Nanobody variants against bacterial ribosomal protein bL21

The target was bL21, a protein of the large subunit of the bacterial ribosome. The site considered here consisted mostly of β-strands, with a few adjoining loop residues, and carried both charged and hydrophobic side chains.

Target sequence: MFAVIRTGGKQYRVAKDDVIVVEKLAGKEGSAVTFKDVVMSGDGSAVKVGKDLAGLTVTGKLVKTEKGDKVVVFKKRRRNTYRRRRGHRQEESHVQITAIGGQK

Starting nanobody (VHH) sequence: QVQLVESGGGVVQPGRSLRLSCAASGFTSDDYLMGWYRQAPGKQRELVAYIISKRREGRYADSVKGRFTISRDNSKNTMYLQMNSLKPEDTAVYYCARQDSDFFSERYWGQGTQVTVSS

Predicted starting complex, target first:
Amino acid sequence: MFAVIRTGGKQYRVAKDDVIVVEKLAGKEGSAVTFKDVVMSGDGSAVKVGKDLAGLTVTGKLVKTEKGDKVVVFKKRRRNTYRRRRGHRQEESHVQITAIGGQK
Amino acid sequence: QVQLVESGGGVVQPGRSLRLSCAASGFTSDDYLMGWYRQAPGKQRELVAYIISKRREGRYADSVKGRFTISRDNSKNTMYLQMNSLKPEDTAVYYCARQDSDFFSERYWGQGTQVTVSS
């Protein structure tokens, strides 16, 4: 059984035990996380979308929140010939999927 | 075709060490997450450790922090799990898994390797 969730403006295909890396979520490491924005779910022979999801949620465990890979931002000041690598690291949450709710 | 093959399992005494290997083949992405999971008889599979391809440092379950180290050798497309100070509760089948970081990417599993820690 799988689901597609939407969080942080992105979509993720998840199944039980998957680890996904998403935009920062609130909560302490080790706490439960619930994803309510579910786009679809599937069970080998059936796919559910829209109202057929009937409030299905996906739960997970917050494993870790930390800064991700650096994104290099270049300044566009050509007159100054100044080039500085500015690292920008978005915080990311690592979530292990524990259940896909709404058993069918 | 993609494949993950685990090796390095065995029977050891408490306090000893083992190194597990996971050889990956057929994968073309350099942006991935790989991890080790374990399943003891009658228990749910649990995450042990994982590593993201763009980072040097692994992440660990609390039960193994300080004892286990995940690493990789890019020249051999192989991930390792160094398991030190093994305890009887570490007894399980150990699986490696890989997920490329694209949208709708499936997670791939190896066949598992048995680790038994007993006196």
């Amino acid at each position: 059984m799988f689901a597609v969730i939407r969080t942080g403006g992105k979509q993720y295909r998840v199944a039980k035990d998957d680890v996904i890396v998403v935009e920062k979520l609130a909560g302490k490491e080790g706490s439960a996380v619930t994803f309510k924005d579910v786009v679809m779910s599937g069970d080998g022979s059936a796919v559910k979308v829209g109202k057929d999801l009937a409030g299905l949620t996906v739960t997970g465990k917050l494993v870790k929140t930390e800064k991700g890979d650096k994104v290099v931002v270049f300044k566009k000041r050509r007159r100054n010939t100044y080039r500085r690598r500015r690292g920008h690291r978005q915080e990311e949450s690592h979530v292990q999927i524990t259940a896909i709710g709404g058993q069918k | 075709q993609v494949q993950l093959v685990e090796s390095g399992g065995g029977v050891v005494q408490p306090g000893r060490s083992l190194r597990l290997s996971c050889a990956a083949s057929g994968f073309t992405s350099d942006d991935y997450l790989m991890g080790w999971y374990r399943q003891a008889p009658g228990k749910q599979r649990e995450l042990v450790a994982y590593i993201i391809s763009k980072r040097r440092e692994g992440r660990y379950a609390d039960s193994v922090k300080g004892r286990f180290t995940i690493s990789r050798d890019n020249s051999k497309n192989t991930m390792y799990l160094q398991m030190n100070s093994l305890k009887p509760e570490d007894t399980a089948v150990y699986y490696c898994a890989r997920q490329d970081s694209d949208f709708f990417s499936e997670r791939y599993w190896g066949q598992g390797t048995q680790v038994t820690v007993s006196s």

All structures and binding outcomes were computed, and none was tested experimentally. Residues were numbered sequentially along each chain, without an antibody numbering scheme. Each candidate was made from, and compared with, the best design so far, termed the current lead. Initially this was the starting nanobody, which could not be placed reliably on the target.

(1) Tyr50Ile + Arg107Ile, in CDR2 and CDR3 respectively, decreased predicted affinity. Neither the candidate nor its parent had a dependable binding mode, so the loss could not be traced to a contact or to either change alone. Both were discarded.

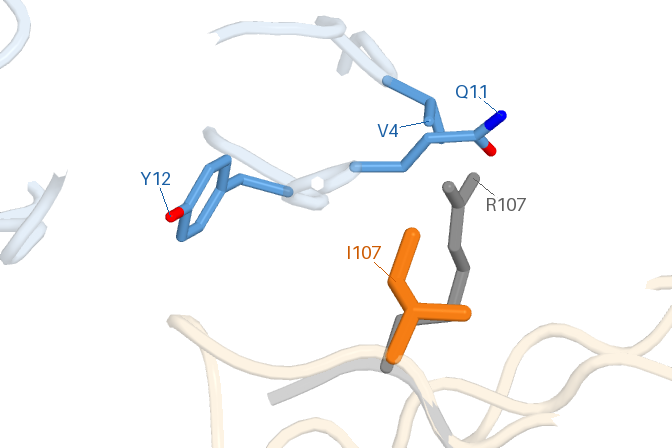
Arg107Ile near target Val4, Gln11 and Tyr12, with the old binder superposed on the new pose (old side chain gray, new orange, target residues blue). Only one of the repeated predictions is pictured each time, with dashes for its possible hydrogen bonds; the text counts only contacts that most of the models share.

(2) Ile52Val left predicted affinity about the same. The change shortened a hydrophobic CDR2 side chain by one carbon, and the placement of the binder remained uncertain. Ile52 was retained.

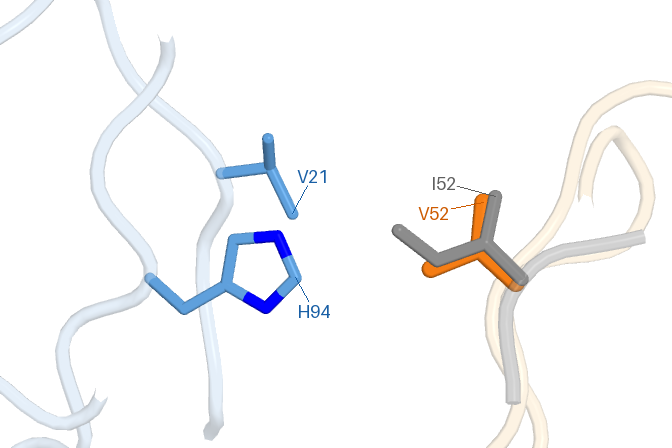
Ile52Val with target Val21 and His94.

(3) Arg107Phe was predicted to impair binding. An aromatic ring replaced a flexible, positively charged CDR3 side chain, but neither model was reliable enough to show why this was unfavorable. The starting design remained the current lead.

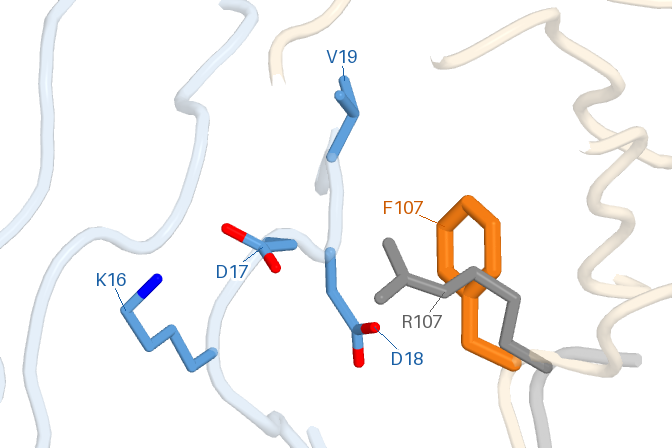
Arg107Phe with target Lys16, Asp17, Asp18 and Val19.

(4) With Tyr50Thr + Arg107Tyr, predicted affinity was lower. The candidate lost an aromatic ring in CDR2 and gained one in CDR3, again without a trustworthy complex to explain the result. Neither change was kept.

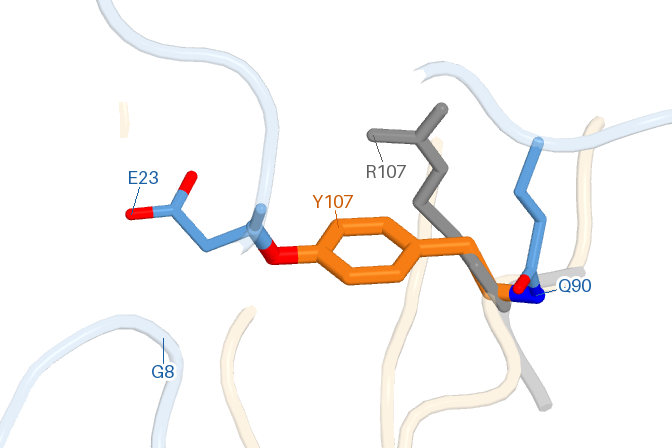
Arg107Tyr near target Gly8, Glu23 and Gln90, with the old binder superposed on the new pose.

(5) Gln99Arg, in CDR3, increased predicted affinity. A well-defined complex emerged, in which Arg99 formed a salt bridge with target Asp18, hydrogen-bonded to the backbone of target Arg13 and lay against target Ile20. Arginine probably suited this spot because it combines a long, partly nonpolar stem with a charged tip that donates hydrogen bonds. This candidate became the current lead.

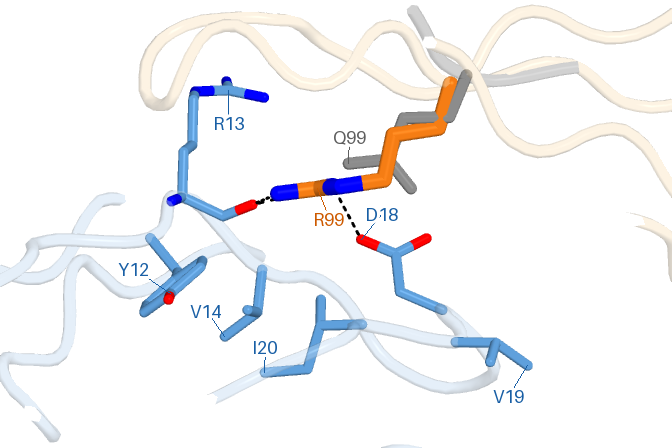
Gln99Arg with target Arg13, Asp18, Ile20 and their neighbors.

(6) Predicted affinity decreased sharply with Tyr50Thr + Glu106Gln. In the current lead, Tyr50 contacted target Val19, Val63 and His94 and hydrogen-bonded to the histidine, while CDR3 Glu106 formed a salt bridge with target Arg13. Without the ring and the charge, the binder could no longer be positioned reliably. Either loss may have contributed, and both changes were rejected.

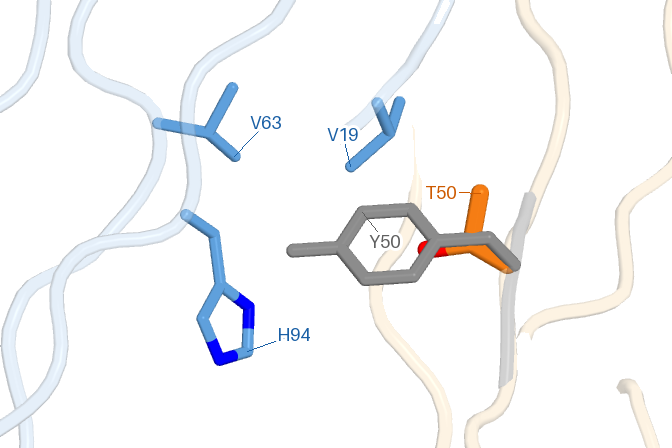
Tyr50Thr near target Val19, Val63 and His94, with the variant superposed on the earlier pose.

(7) Arg99Gln + Phe103Gly, both in CDR3, lowered predicted affinity. Gln99 offered a hydrogen bond to the backbone of target Val19 in place of the arginine's contacts with target Arg13, Asp18 and Ile20. Phe103 had rested against target Gln11 and shared a main-chain hydrogen bond with target Arg13, whereas Gly103 made no lasting contact. The two effects could not be separated, and the current lead stood.

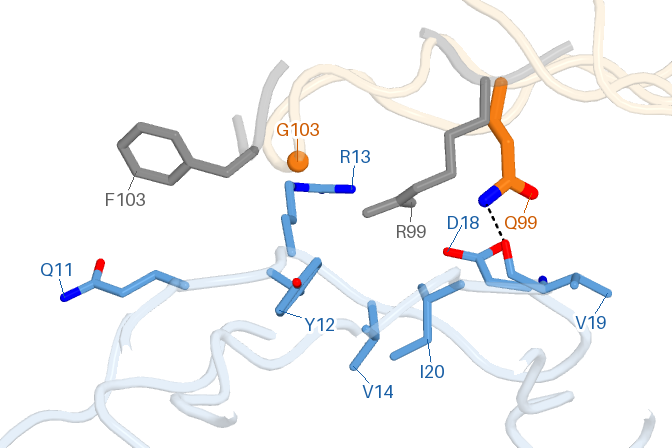
Arg99Gln + Phe103Gly with target Gln11 to Val14 and Asp18 to Ile20.

(8) Phe103Ile made little difference to predicted affinity. Isoleucine preserved the packing against target Gln11, although the main-chain hydrogen bond to target Arg13 was absent. Neither that bond nor the aromatic ring therefore seemed essential in this setting. The change was not adopted.

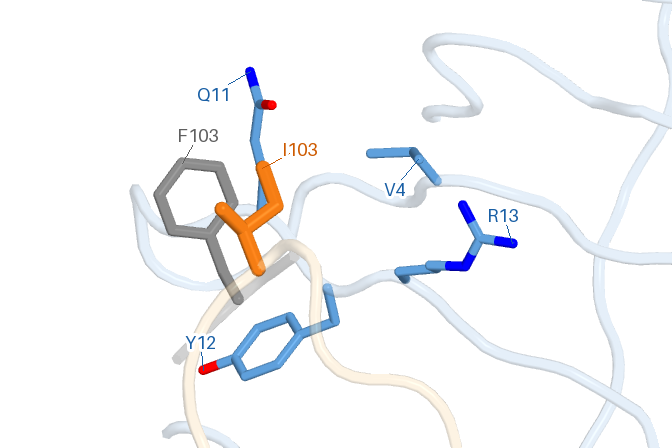
Phe103Ile with target Val4, Gln11, Tyr12 and Arg13.

(9) Arg107Thr was predicted to improve binding greatly. Arg107 had lain against target Asp17 and Asp18, forming a salt bridge with the latter and a hydrogen bond to the backbone of target Lys16. Thr107 simply hydrogen-bonded to target Asp18. Elsewhere, binder framework Trp109 gained contact with target Asp17, and binder Tyr50 lost contact with target Val19. A small polar residue may have let the surfaces fit more closely, particularly as binder Arg99 already paired with target Asp18. The candidate became the current lead.

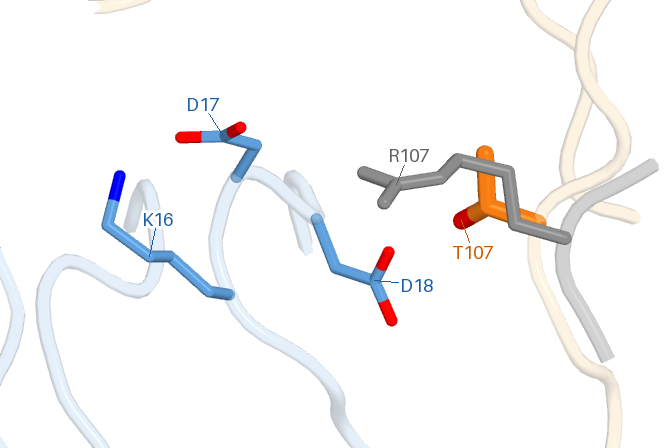
Arg107Thr with target Lys16, Asp17 and Asp18.

(10) For Tyr50Gln, predicted affinity was much lower. Glutamine still touched and hydrogen-bonded to target His94 but lost target Val63. Binder framework residues Tyr37 and Arg45 also gave up their interactions with target Asp17, engaging target Val19 and Gln96 respectively, while binder Arg59 settled against target Glu66. The hydrogen bond was apparently insufficient without the ring's nonpolar surface, and Tyr50 was retained.

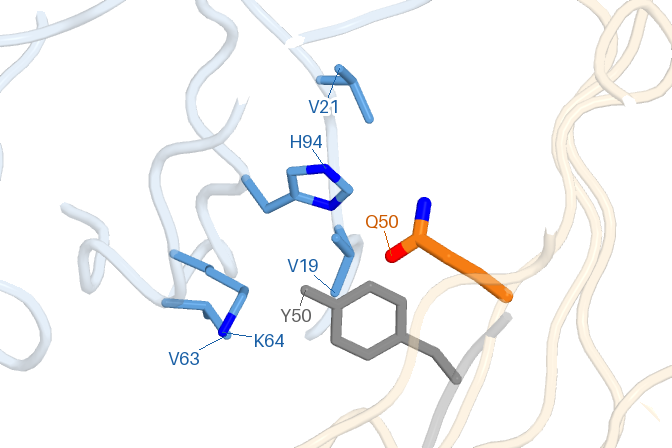
Tyr50Gln with target Val19, Val21, Val63, Lys64 and His94.

(11) Predicted affinity was essentially unchanged by Phe104Asn. The CDR3 phenylalanine had contacted target Val4 and Gln11, whereas asparagine only grazed target Arg13, and binder Phe103 lost a contact with target Lys10. This packing seemed to contribute little on balance. The current lead was kept.

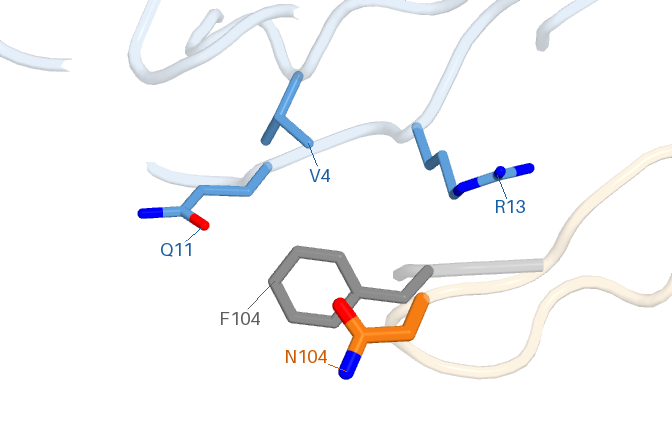
Phe104Asn with target Val4, Gln11 and Arg13.

(12) Arg99Trp caused a large decrease in predicted affinity. The arginine's interactions with target Arg13, Asp18 and Ile20 gave way to a complex with no settled geometry. A rigid, neutral indole cannot form a salt bridge and may also have fitted poorly. The change was discarded.

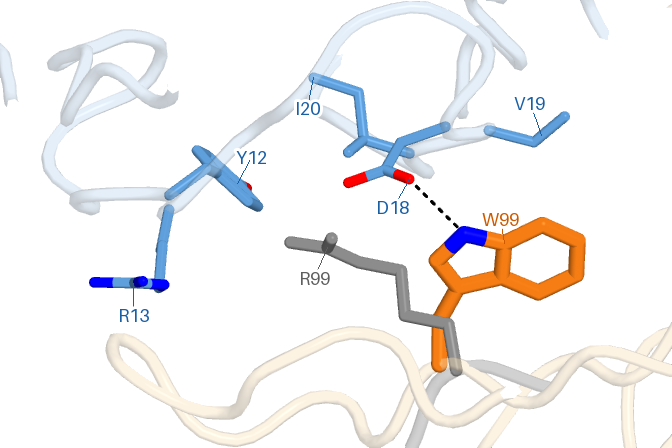
Arg99Trp with target Tyr12, Arg13, Asp18, Val19 and Ile20.

(13) With Phe103Pro + Phe104Leu, predicted affinity was higher. Pro103 contacted target Tyr12 instead of Lys10 and preserved the main-chain hydrogen bond with target Arg13. Leu104 kept target Gln11 and exchanged target Val4 for Tyr12. Binder Arg45 gained packing against target Asp17, while binder Glu106 lost its salt bridge with target Arg13. Proline may have stiffened the loop while leucine improved its fit, but neither was tested alone. Both were carried into the new current lead.

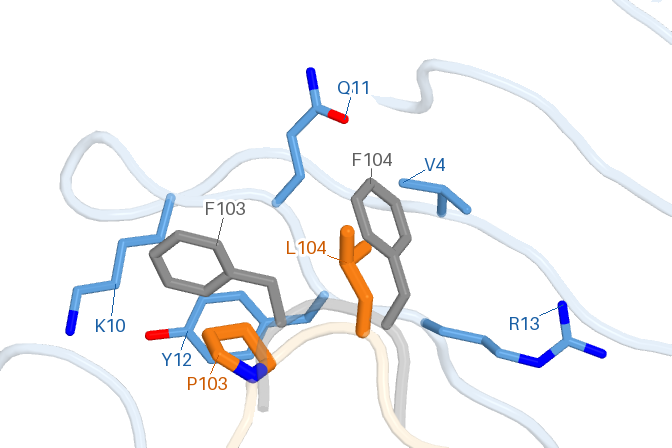
Phe103Pro + Phe104Leu with target Val4 and Lys10 to Arg13.

(14) Tyr50Ser was predicted to impair binding severely. Tyrosine had reached target Val63 and His94, but serine made no persistent contact, presumably because its hydroxyl sits on too short a side chain. Packing was also lost between binder Tyr37 and target Asp17, and between binder Arg99 and target Ile20. The candidate was rejected.

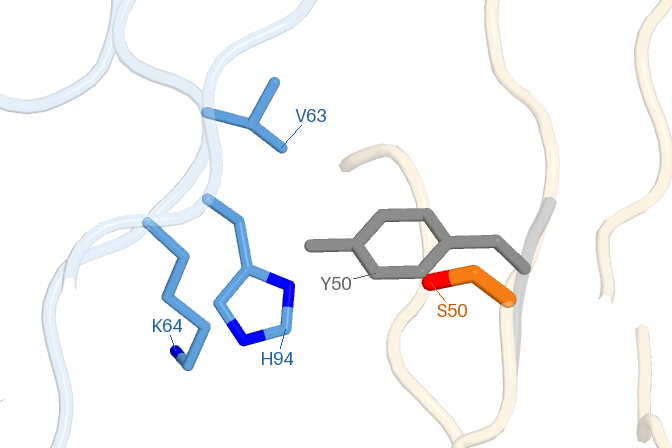
Tyr50Ser with target Val63, Lys64 and His94.

(15) Tyr50Thr + Arg55Leu, both in CDR2, greatly decreased predicted affinity. Thr50 maintained none of the tyrosine's contacts. Arg55 had formed salt bridges with target Glu66, Asp69 and Glu92 and rested on target Gly68, whereas leucine merely contacted Asp69. Binder Gln44 also lost its hydrogen bond to target Lys16. Relief of a like-charge approach between binder Arg59 and target Lys64 evidently did not compensate. The share of each change was unresolved, and neither was kept.

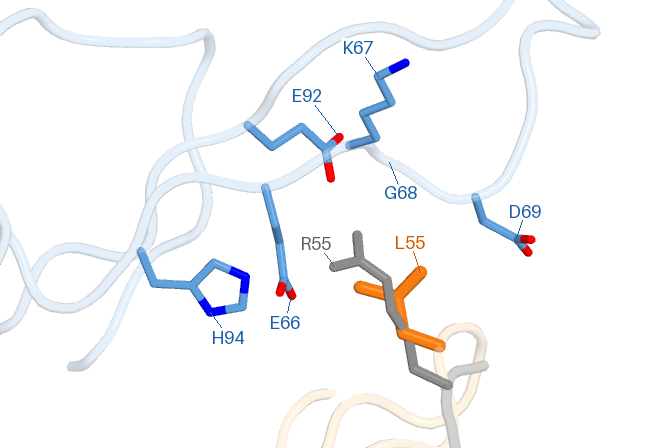
Arg55Leu with target Glu66 to Asp69, Glu92 and His94.

(16) Ser105Tyr lowered predicted affinity. Both residues at this CDR3 position made only marginal contact with target Arg13, and binder Glu106 even regained its salt bridge to that residue. The contacts did not explain the result. Ser105 was retained.

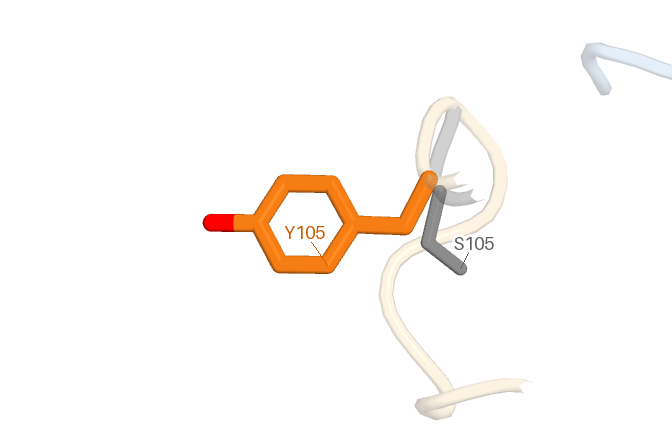
Ser105Tyr, with no target residue near enough to be drawn.

(17) Predicted affinity was far lower for Arg55His + Arg99Gln. The shorter, mostly neutral His55 only brushed target Glu66 and His94, and Gln99 again traded the arginine's contacts for a hydrogen bond to the backbone of target Val19. Binder Arg45 and Trp109 lost packing against target Asp17, although binder Tyr50 regained target Val19. Losing salt bridges at two separate acidic patches was a plausible cause, and the current lead stood.

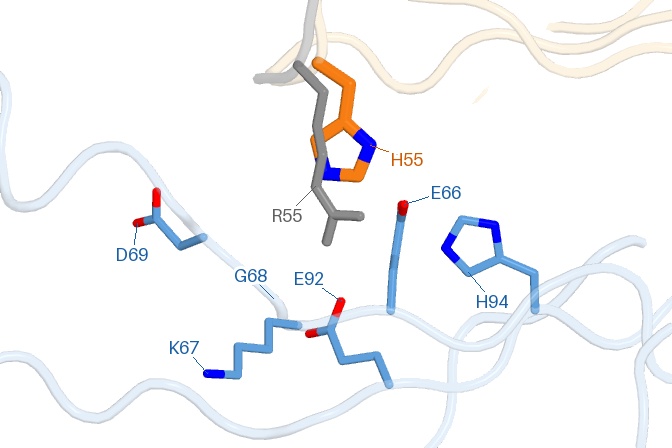
Arg55His with target Glu66 to Asp69, Glu92 and His94.

(18) Arg99Trp, now in the presence of Pro103 and Leu104, was again predicted to impair binding severely. With the arginine's hold on target Arg13, Asp18 and Ile20 removed, no reliable placement was found. The altered CDR3 apparently still depended on Arg99, which was retained.

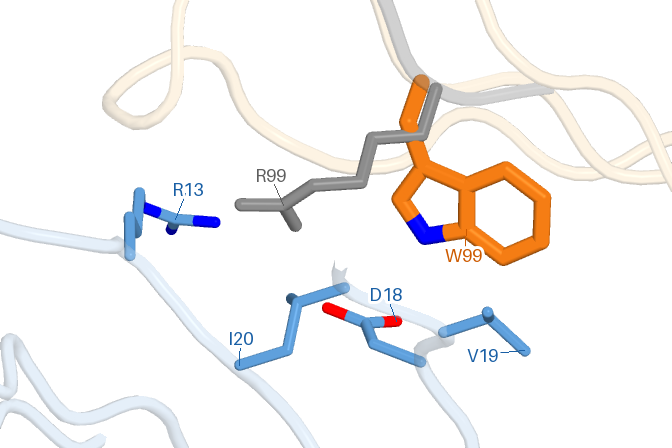
Arg99Trp with target Arg13, Asp18, Val19 and Ile20.

The best design overall was candidate 13, which carried Gln99Arg + Phe103Pro + Phe104Leu + Arg107Thr. Its predicted affinity was much higher than that of the starting nanobody, and its interface was modelled with confidence.

Final sequence: QVQLVESGGGVVQPGRSLRLSCAASGFTSDDYLMGWYRQAPGKQRELVAYIISKRREGRYADSVKGRFTISRDNSKNTMYLQMNSLKPEDTAVYYCARRDSDPLSETYWGQGTQVTVSS

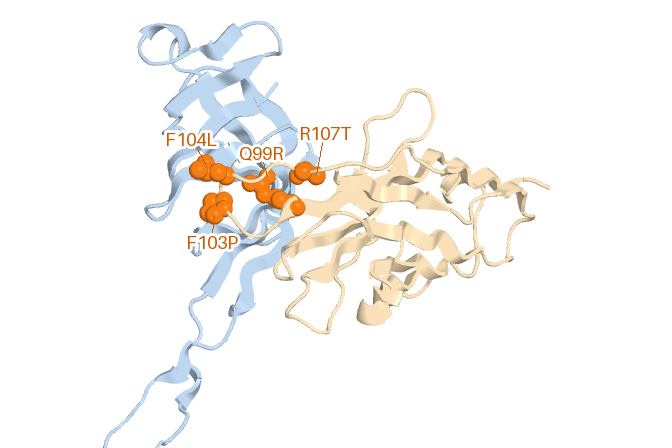
The final complex, with the target pale blue, the binder pale orange and the side chains that differ from the start as orange spheres.

The predictions most clearly favored two binder residues: Arg99, whose charge and reach linked target Asp18, Ile20 and the Arg13 backbone, and Tyr50, whose ring and hydroxyl engaged target Val63 and His94. At binder position 107, beside target Asp18, they strongly preferred a small polar threonine to arginine. Binder Arg55 appeared well matched to the acidic cluster of target Glu66, Asp69 and Glu92, although it was never changed alone. Binder positions 103 and 104 were more tolerant, with proline and leucine together, against target Tyr12, faring best. The binder framework completed the modelled interface without being varied, placing Tyr37, Arg45 and Trp109 around target Asp17, and Leu47 against target Val19 and Gln96.

In the binder, the predictions disfavored smaller, nonaromatic residues at position 50, glutamine or tryptophan at 99, tyrosine at 105 and, on the less certain evidence of the starting design, bulky hydrophobic residues at 107. They did not reward every salt bridge, since those of binder Arg107 and Glu106 were lost as predicted affinity increased. Overall, they favored a binder with long, positively charged side chains at 99 and probably 55, a tyrosine at 50 and a compact hydrogen-bonding residue at 107.